The target is a bacterial NUDIX hydrolase.

Target sequence: MQPIIYSANKRPFATSPIAVQAIIVNDQEQILLLSSPHRNRPDEWQTVSGALEAEETILDAVLREVREEAGAAVRVRPLGVVHARTFHYDAHVRYAIGIYYLLAYEGGAVEPGDDMRDSQARWWSLAELAQADITLHISINPPWLFTRAIELYRLWRDQDPVLLQKLLD

Starting binder sequence: SEKNKKYIKKQLDKIAKEIKDEKEYKDQMVYLVNFAEDQFDKELVISTVKTLLEQAKKKGYKDIIEYLEWALKQAER

Predicted structure:
Amino acid sequence: MQPIIYSANKRPFATSPIAVQAIIVNDQEQILLLSSPHRNRPDEWQTVSGALEAEETILDAVLREVREEAGAAVRVRPLGVVHARTFHYDAHVRYAIGIYYLLAYEGGAVEPGDDMRDSQARWWSLAELAQADITLHISINPPWLFTRAIELYRLWRDQDPVLLQKLLD
Amino acid sequence: SEKNKKYIKKQLDKIAKEIKDEKEYKDQMVYLVNFAEDQFDKELVISTVKTLLEQAKKKGYKDIIEYLEWALKQAER
Repeated sequence: MQPIIYSANKRPFATSPIAVQAIIVNDQEQILLLSSPHRNRPDEWQTVSGALEAEETILDAVLREVREEAGAAVRVRPLGVVHARTFHYDAHVRYAIGIYYLLAYEGGAVEPGDDMRDSQARWWSLAELAQADITLHISINPPWLFTRAIELYRLWRDQDPVLLQKLLD
Repeated sequence: SEKNKKYIKKQLDKIAKEIKDEKEYKDQMVYLVNFAEDQFDKELVISTVKTLLEQAKKKGYKDIIEYLEWALKQAER
């Protein structure tokens, strides 16, 4: 059972671990995936990802994971959160929350490190993913996730503040 | 959705017959529960979890039986 924490006024809050996923898209609308010989099953690919750490924001965690797993030189521009879901991490951490952050790639060598050291790194188009005989990590397996990410990339890469204001009005 | 049901049925049979290692079975079991839940089909989740529970009992994987019983209760809500 995941712990209950309490506010100063003793209001209880349930807790859940948070995993952040970095969906990094380049200007050719390809998504960065990694495959680690140490962490992944054969032919299994995943996004840059990791657990939220104490006293981090979601954005802090996503940017830290990009530096750690994609490379210290990698530059990205955050675009926004594209999805959130509850998933089973394992039999013991029964519920975790996945937060999927979309980022525009702005350059820098992709050099996987830390927990993803020795990974293959590859940019995948939607067409390639549709035809590939690979396994996607369960955190990114929903078939619509990357289609939605590319749709939102197209919308958000040249974000229009007037459109956002209309949604708030 | 018929493709996803066939995929799950095939994978359930595969992991029952081909995966001997308990840790590897646990990983694939959790994968399939998540996959079924991502289809937004309550009956698919219930049938998948029931099949996995039967397999775990046959294999004697006691430490995941509690999880699968819990997952079934969640799916039936």

All structures here are computed rather than measured, so read every effect on binding as a prediction.

## Round 1: position 31

Binder Y31, in helix 2, rests against target I138 and hydrogen-bonds to target N141. Can you determine whether predicted binding rises after Y to F at position 31?

Result: No, it falls, so the starting design remains the running best. F31 still meets I138, and binder D38 gains contact with target P142, but the bond to N141 is gone. The missing hydroxyl may explain the drop.

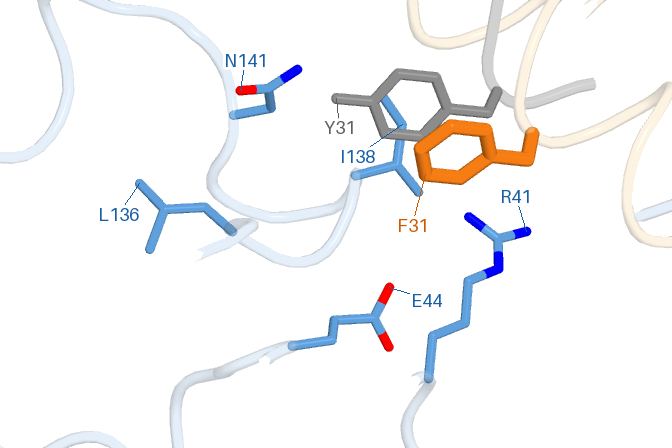
Y to F at position 31 near target R41, I138 and N141, with the old side chain gray, the new one orange and target residues blue. Dashes in these pictures mark polar contacts in a single prediction; a bond that most other predictions lack is treated as absent in the text.

## Round 2: position 28

Binder Q28, in helix 2, hydrogen-bonds to target R41. Is the binder with Q to L at position 28 predicted to be weaker or stronger?

Result: Neither, and Q28 stays. Leucine lies against R41 without bonding to it, and binder Y67 loses its hydrogen bond to target H88. Neither bond appears essential.

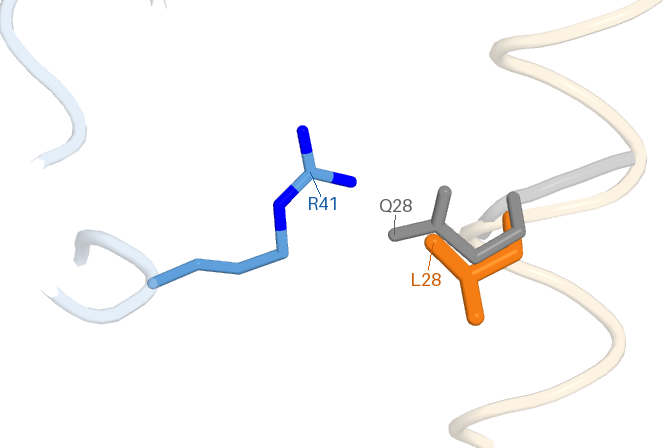
Q to L at position 28, beside target R41.

## Round 3: position 40

Binder F40 sits in a loop and has no lasting contact with the target. Does F to R at position 40 improve predicted binding?

Result: Yes, it is an improvement and becomes the running best. R40 makes no lasting contact either, so the interface does not explain the gain. A charged side chain may simply suit this loop better than a hydrophobic ring.

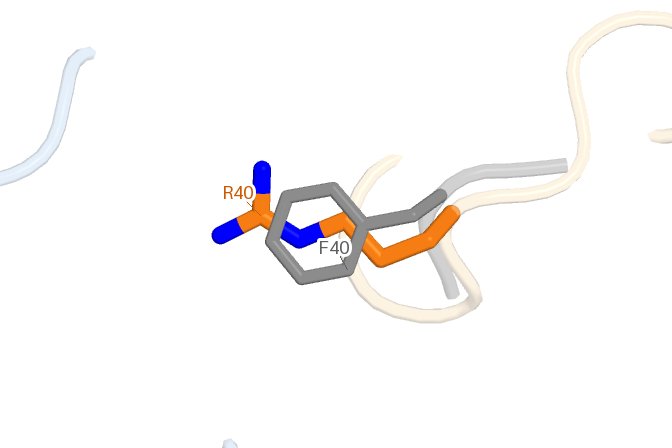
F to R at position 40, with no target residue close enough to draw.

## Round 4: position 67

Binder Y67, in helix 4, hydrogen-bonds to target H88 and nestles against H88, A91 and R94. Going by the predictions, should Y to L at position 67 be avoided?

Result: Yes, binding is predicted to drop, and Y67 stays. The binder adopts a different pose, in which L67 only grazes target P143 and T147. The broad aromatic ring probably helps seat the binder in a way leucine cannot.

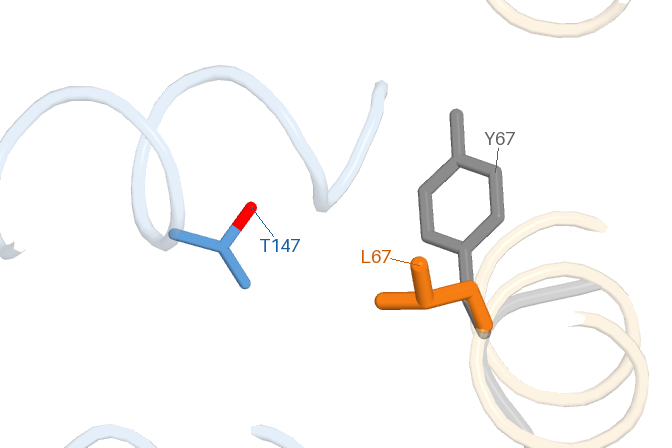
Y to L at position 67 near target T147, with the old binder overlaid on the new pose.

## Round 5: position 35

Binder F35, in helix 2, brushes target I138 and N141. Does modelled binding rise after F to Y at position 35?

Result: No, it stays about flat, and F35 is kept. Y35 only skims N141, so the added hydroxyl seems to find no useful partner.

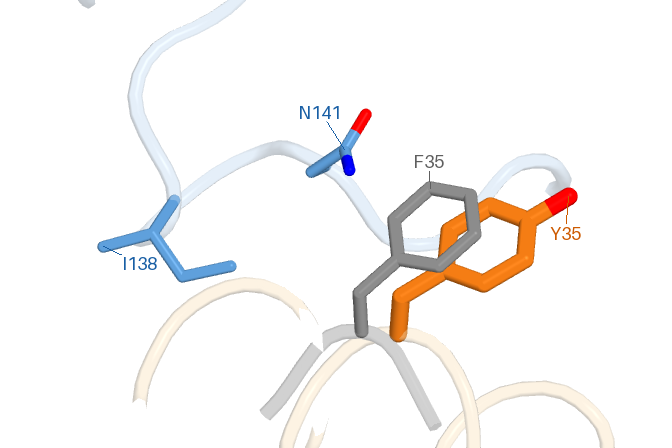
F to Y at position 35, near target I138 and N141.

## Round 6: position 28

In the running best, binder Q28 makes only light contact with target R41. Is predicted binding weaker or stronger with Q to Y at position 28?

Result: Neither, so Q28 remains. Tyrosine touches R41 just as lightly, and position 28 appears tolerant. Binder Y31 also loses its bond to target N141 at no evident cost, which casts doubt on that bond as the whole explanation for round 1.

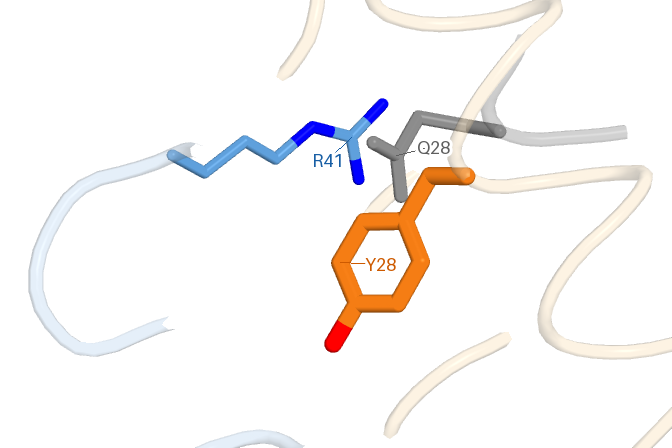
Q to Y at position 28, beside target R41.

## Round 7: position 26

Binder K26, in helix 2, has no persistent partner on the target. Does K to D at position 26 represent an improvement in predicted binding?

Result: Yes, and it joins R40 in the new running best. D26 hydrogen-bonds to the backbone of target A91 and fits against D90 and A91. Binder Y31 gains contact with target R41 while losing its bond to N141, binder F35 settles onto target I138, and binder D63 hydrogen-bonds to target H92. The snug fit against this target loop plausibly outweighs repulsion from the similarly charged D90.

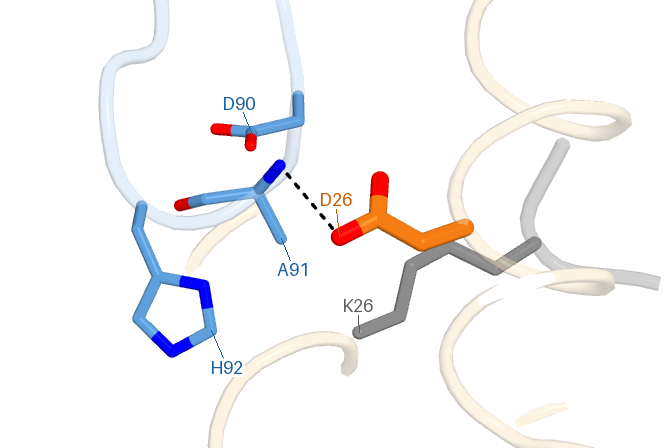
K to D at position 26, beside target D90, A91 and H92.

## Round 8: position 30

Binder V30, in helix 2, sits against target H88, Y89 and D90. Do the models advise avoiding V to A at position 30?

Result: Yes, predicted binding drops, and V30 stays. Alanine hardly reaches those same residues. Valine's branched side chain probably fills space that a lone methyl group leaves empty.

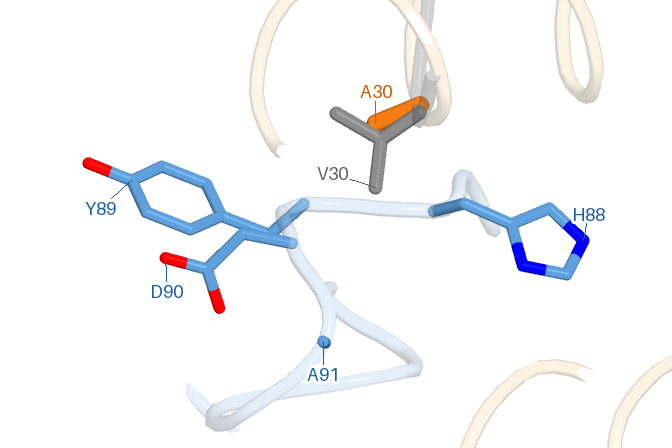
V to A at position 30, facing target H88, Y89, D90 and A91.

## Round 9: position 7

Binder Y7, in helix 1, does not consistently touch the target. Can you tell whether predicted binding rises after Y to V at position 7?

Result: No, it falls, and Y7 is retained. V7 has no regular target partner either, so contacts offer no explanation. Valine is a poor helix former and may unsettle the binder's own fold.

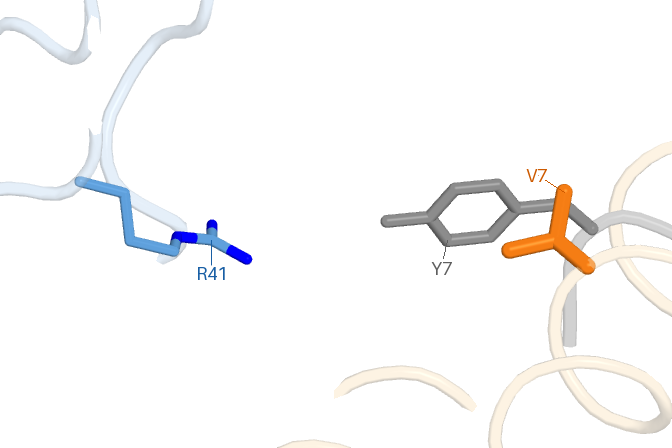
Y to V at position 7, with target R41.

## Round 10: position 37

Binder E37, in helix 2, lies against target H88 and hydrogen-bonds to it. Is the binder with E to D at position 37 modelled as weaker or stronger?

Result: Neither, and E37 stays. The shorter aspartate loses its hold on H88, and the bond from binder D63 to target H92 also disappears. Both interactions seem dispensable here.

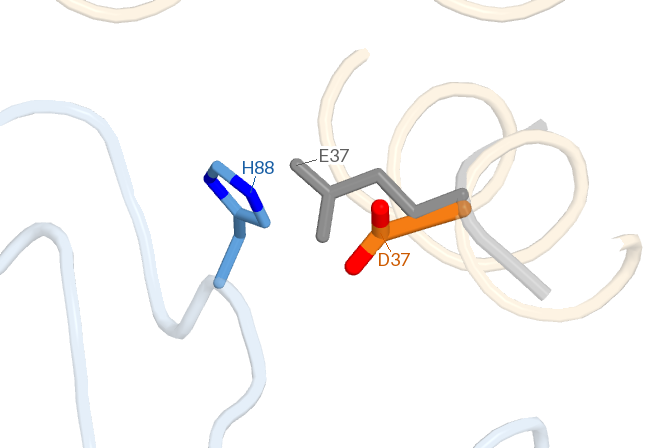
E to D at position 37, near target H88.

## Round 11: position 74

Binder Q74, in helix 4, just reaches target Y95. Does Q to M at position 74 improve computed binding?

Result: No, it is neither better nor worse, so Q74 is kept. Methionine, similarly slender and flexible, also only brushes Y95 and apparently adds little.

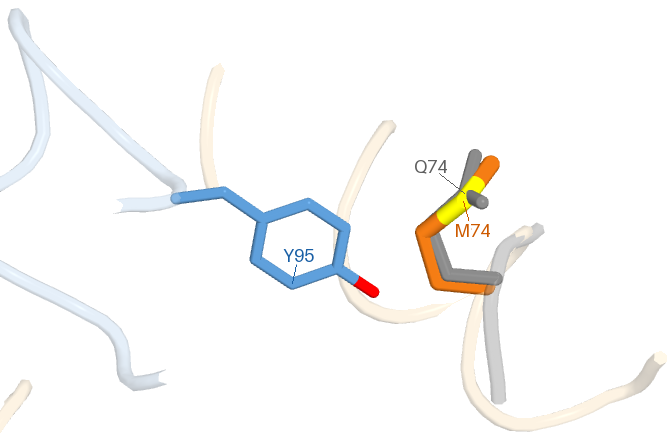
Q to M at position 74, near target Y95.

## Round 12: position 66

Binder E66, in helix 4, forms a salt bridge with target R94 in the starting design but scarcely touches it in the running best. Should E to Q at position 66 be avoided?

Result: Not necessarily; it is predicted to be neutral, and E66 stays. Q66 makes the same faint contact. With the salt bridge already absent, the charge probably has little to contribute.

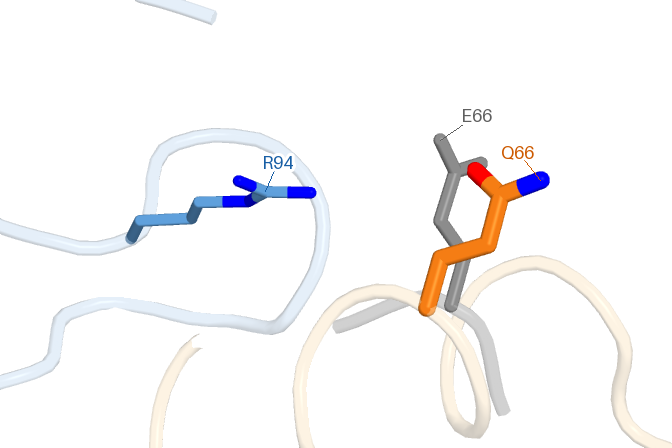
E to Q at position 66, near target R94.

## Round 13: position 70

Binder W70, in helix 4, presses against target H88, R94 and Y95. Does predicted binding rise after W to I at position 70?

Result: No, it falls sharply, and W70 is retained. I70 keeps contact with R94 but loses H88 and Y95. Tryptophan's wide, flat ring likely spans this patch as a compact side chain cannot.

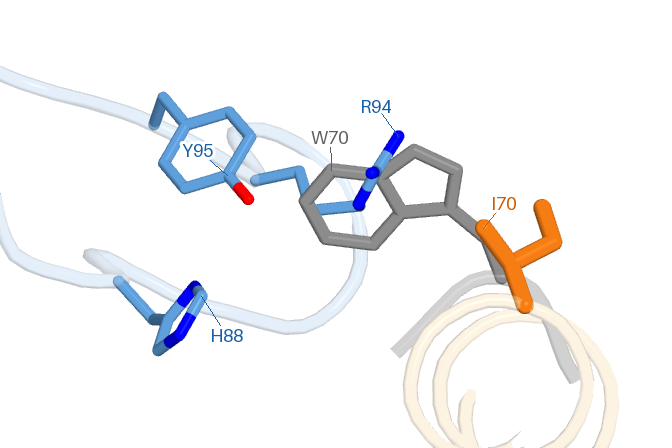
W to I at position 70, facing target H88, R94 and Y95.

## Round 14: position 26

Binder D26 lies against target D90 and A91 and hydrogen-bonds to the A91 backbone. Is predicted binding weaker or stronger with D to M at position 26?

Result: Weaker, so D26 stays. M26 rests on A91 but loses both the hydrogen bond and the contact with D90. Relieving the charge repulsion apparently does not make up for that poorer fit.

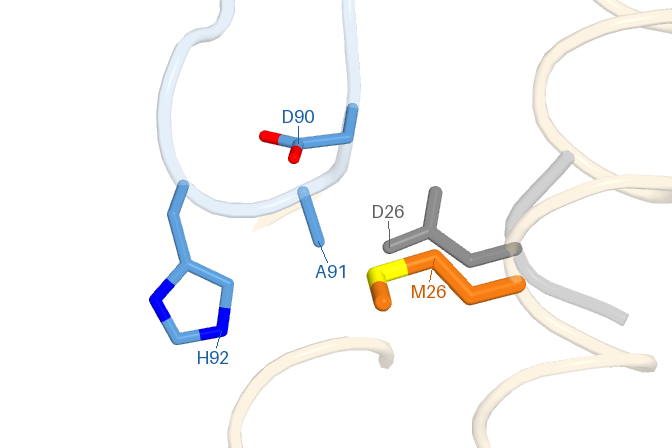
D to M at position 26, beside target D90, A91 and H92.

## Round 15: position 26

Binder D26 accepts its hydrogen bond from the target A91 backbone while sitting close to the negative D90. Is D to N at position 26 a predicted improvement?

Result: No, it is a regression, and D26 is kept. N26 preserves the backbone bond but no longer nestles against D90 and A91, and binder D63 loses its bond to target H92. The backbone bond alone therefore seems insufficient. Aspartate's close fit, or a stronger bond from its charged carboxylate, may be what matters.

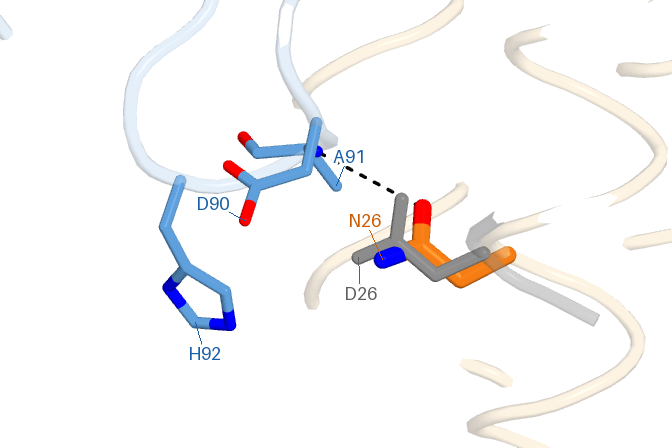
D to N at position 26, beside target D90, A91 and H92.

## Round 16: position 74

Binder Q74 makes only glancing contact with target Y95. On the predictions, should Q to F at position 74 be avoided?

Result: Yes, modelled binding drops, and Q74 stays. F74 does settle against Y95, but binder F35 loses contact with target I138, and binder D63 its bond to target H92. Unlike flexible methionine, the rigid ring may nudge the rest of the interface out of place.

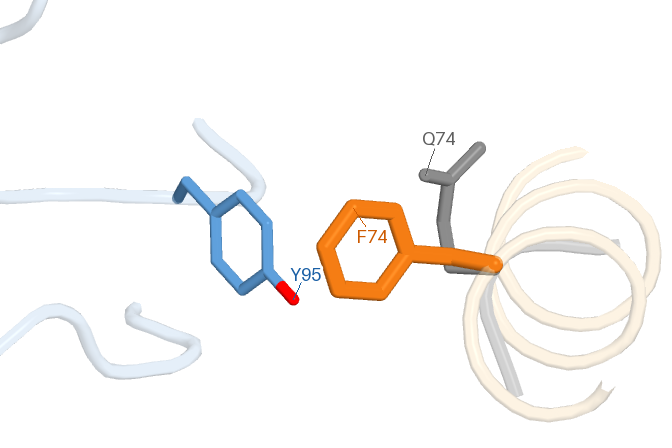
Q to F at position 74, near target Y95.

## What this target wants

The best design overall comes from round 7 and carries F to R at position 40 and K to D at position 26. It is predicted to bind far better than the starting design, and its interface is modelled with confidence.

Final binder sequence: SEKNKKYIKKQLDKIAKEIKDEKEYDDQMVYLVNFAEDQRDKELVISTVKTLLEQAKKKGYKDIIEYLEWALKQAER

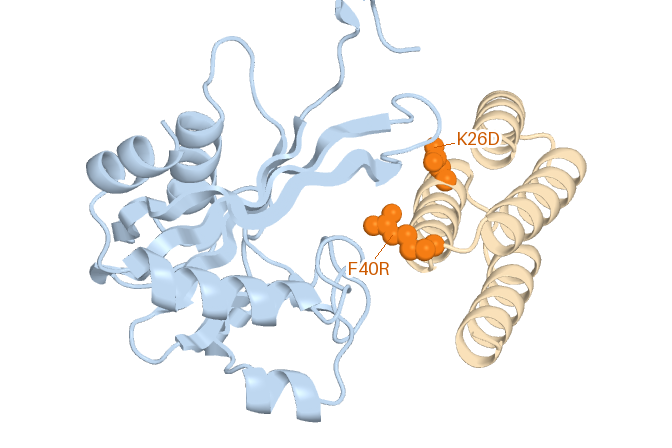
The whole final complex, with the target pale blue, the binder pale orange and the side chains that differ from the start as orange spheres.

The predictions favor a binder whose helices 2 and 4 close around target H88 and the stretch running to Y95. On the binder, they call for large aromatics at W70 and Y67, valine's bulk at position 30, aspartate at 26 against the target's D90–A91 loop, and tyrosine at 31 beside target I138. Binder N34 bonds to the target H88 backbone and binder D38 forms a salt bridge with target R85, though neither is tested by substitution. Away from the interface, the models prefer arginine to phenylalanine at binder position 40 and tyrosine to valine at 7.

Binder positions 28, 35, 37 and 66 tolerate the substitutions tried, and 74 accepts methionine. The predictions argue against shrinking binder residues 30, 67 or 70, removing the hydroxyl at 31, replacing D26 with methionine or asparagine, and placing phenylalanine at 74.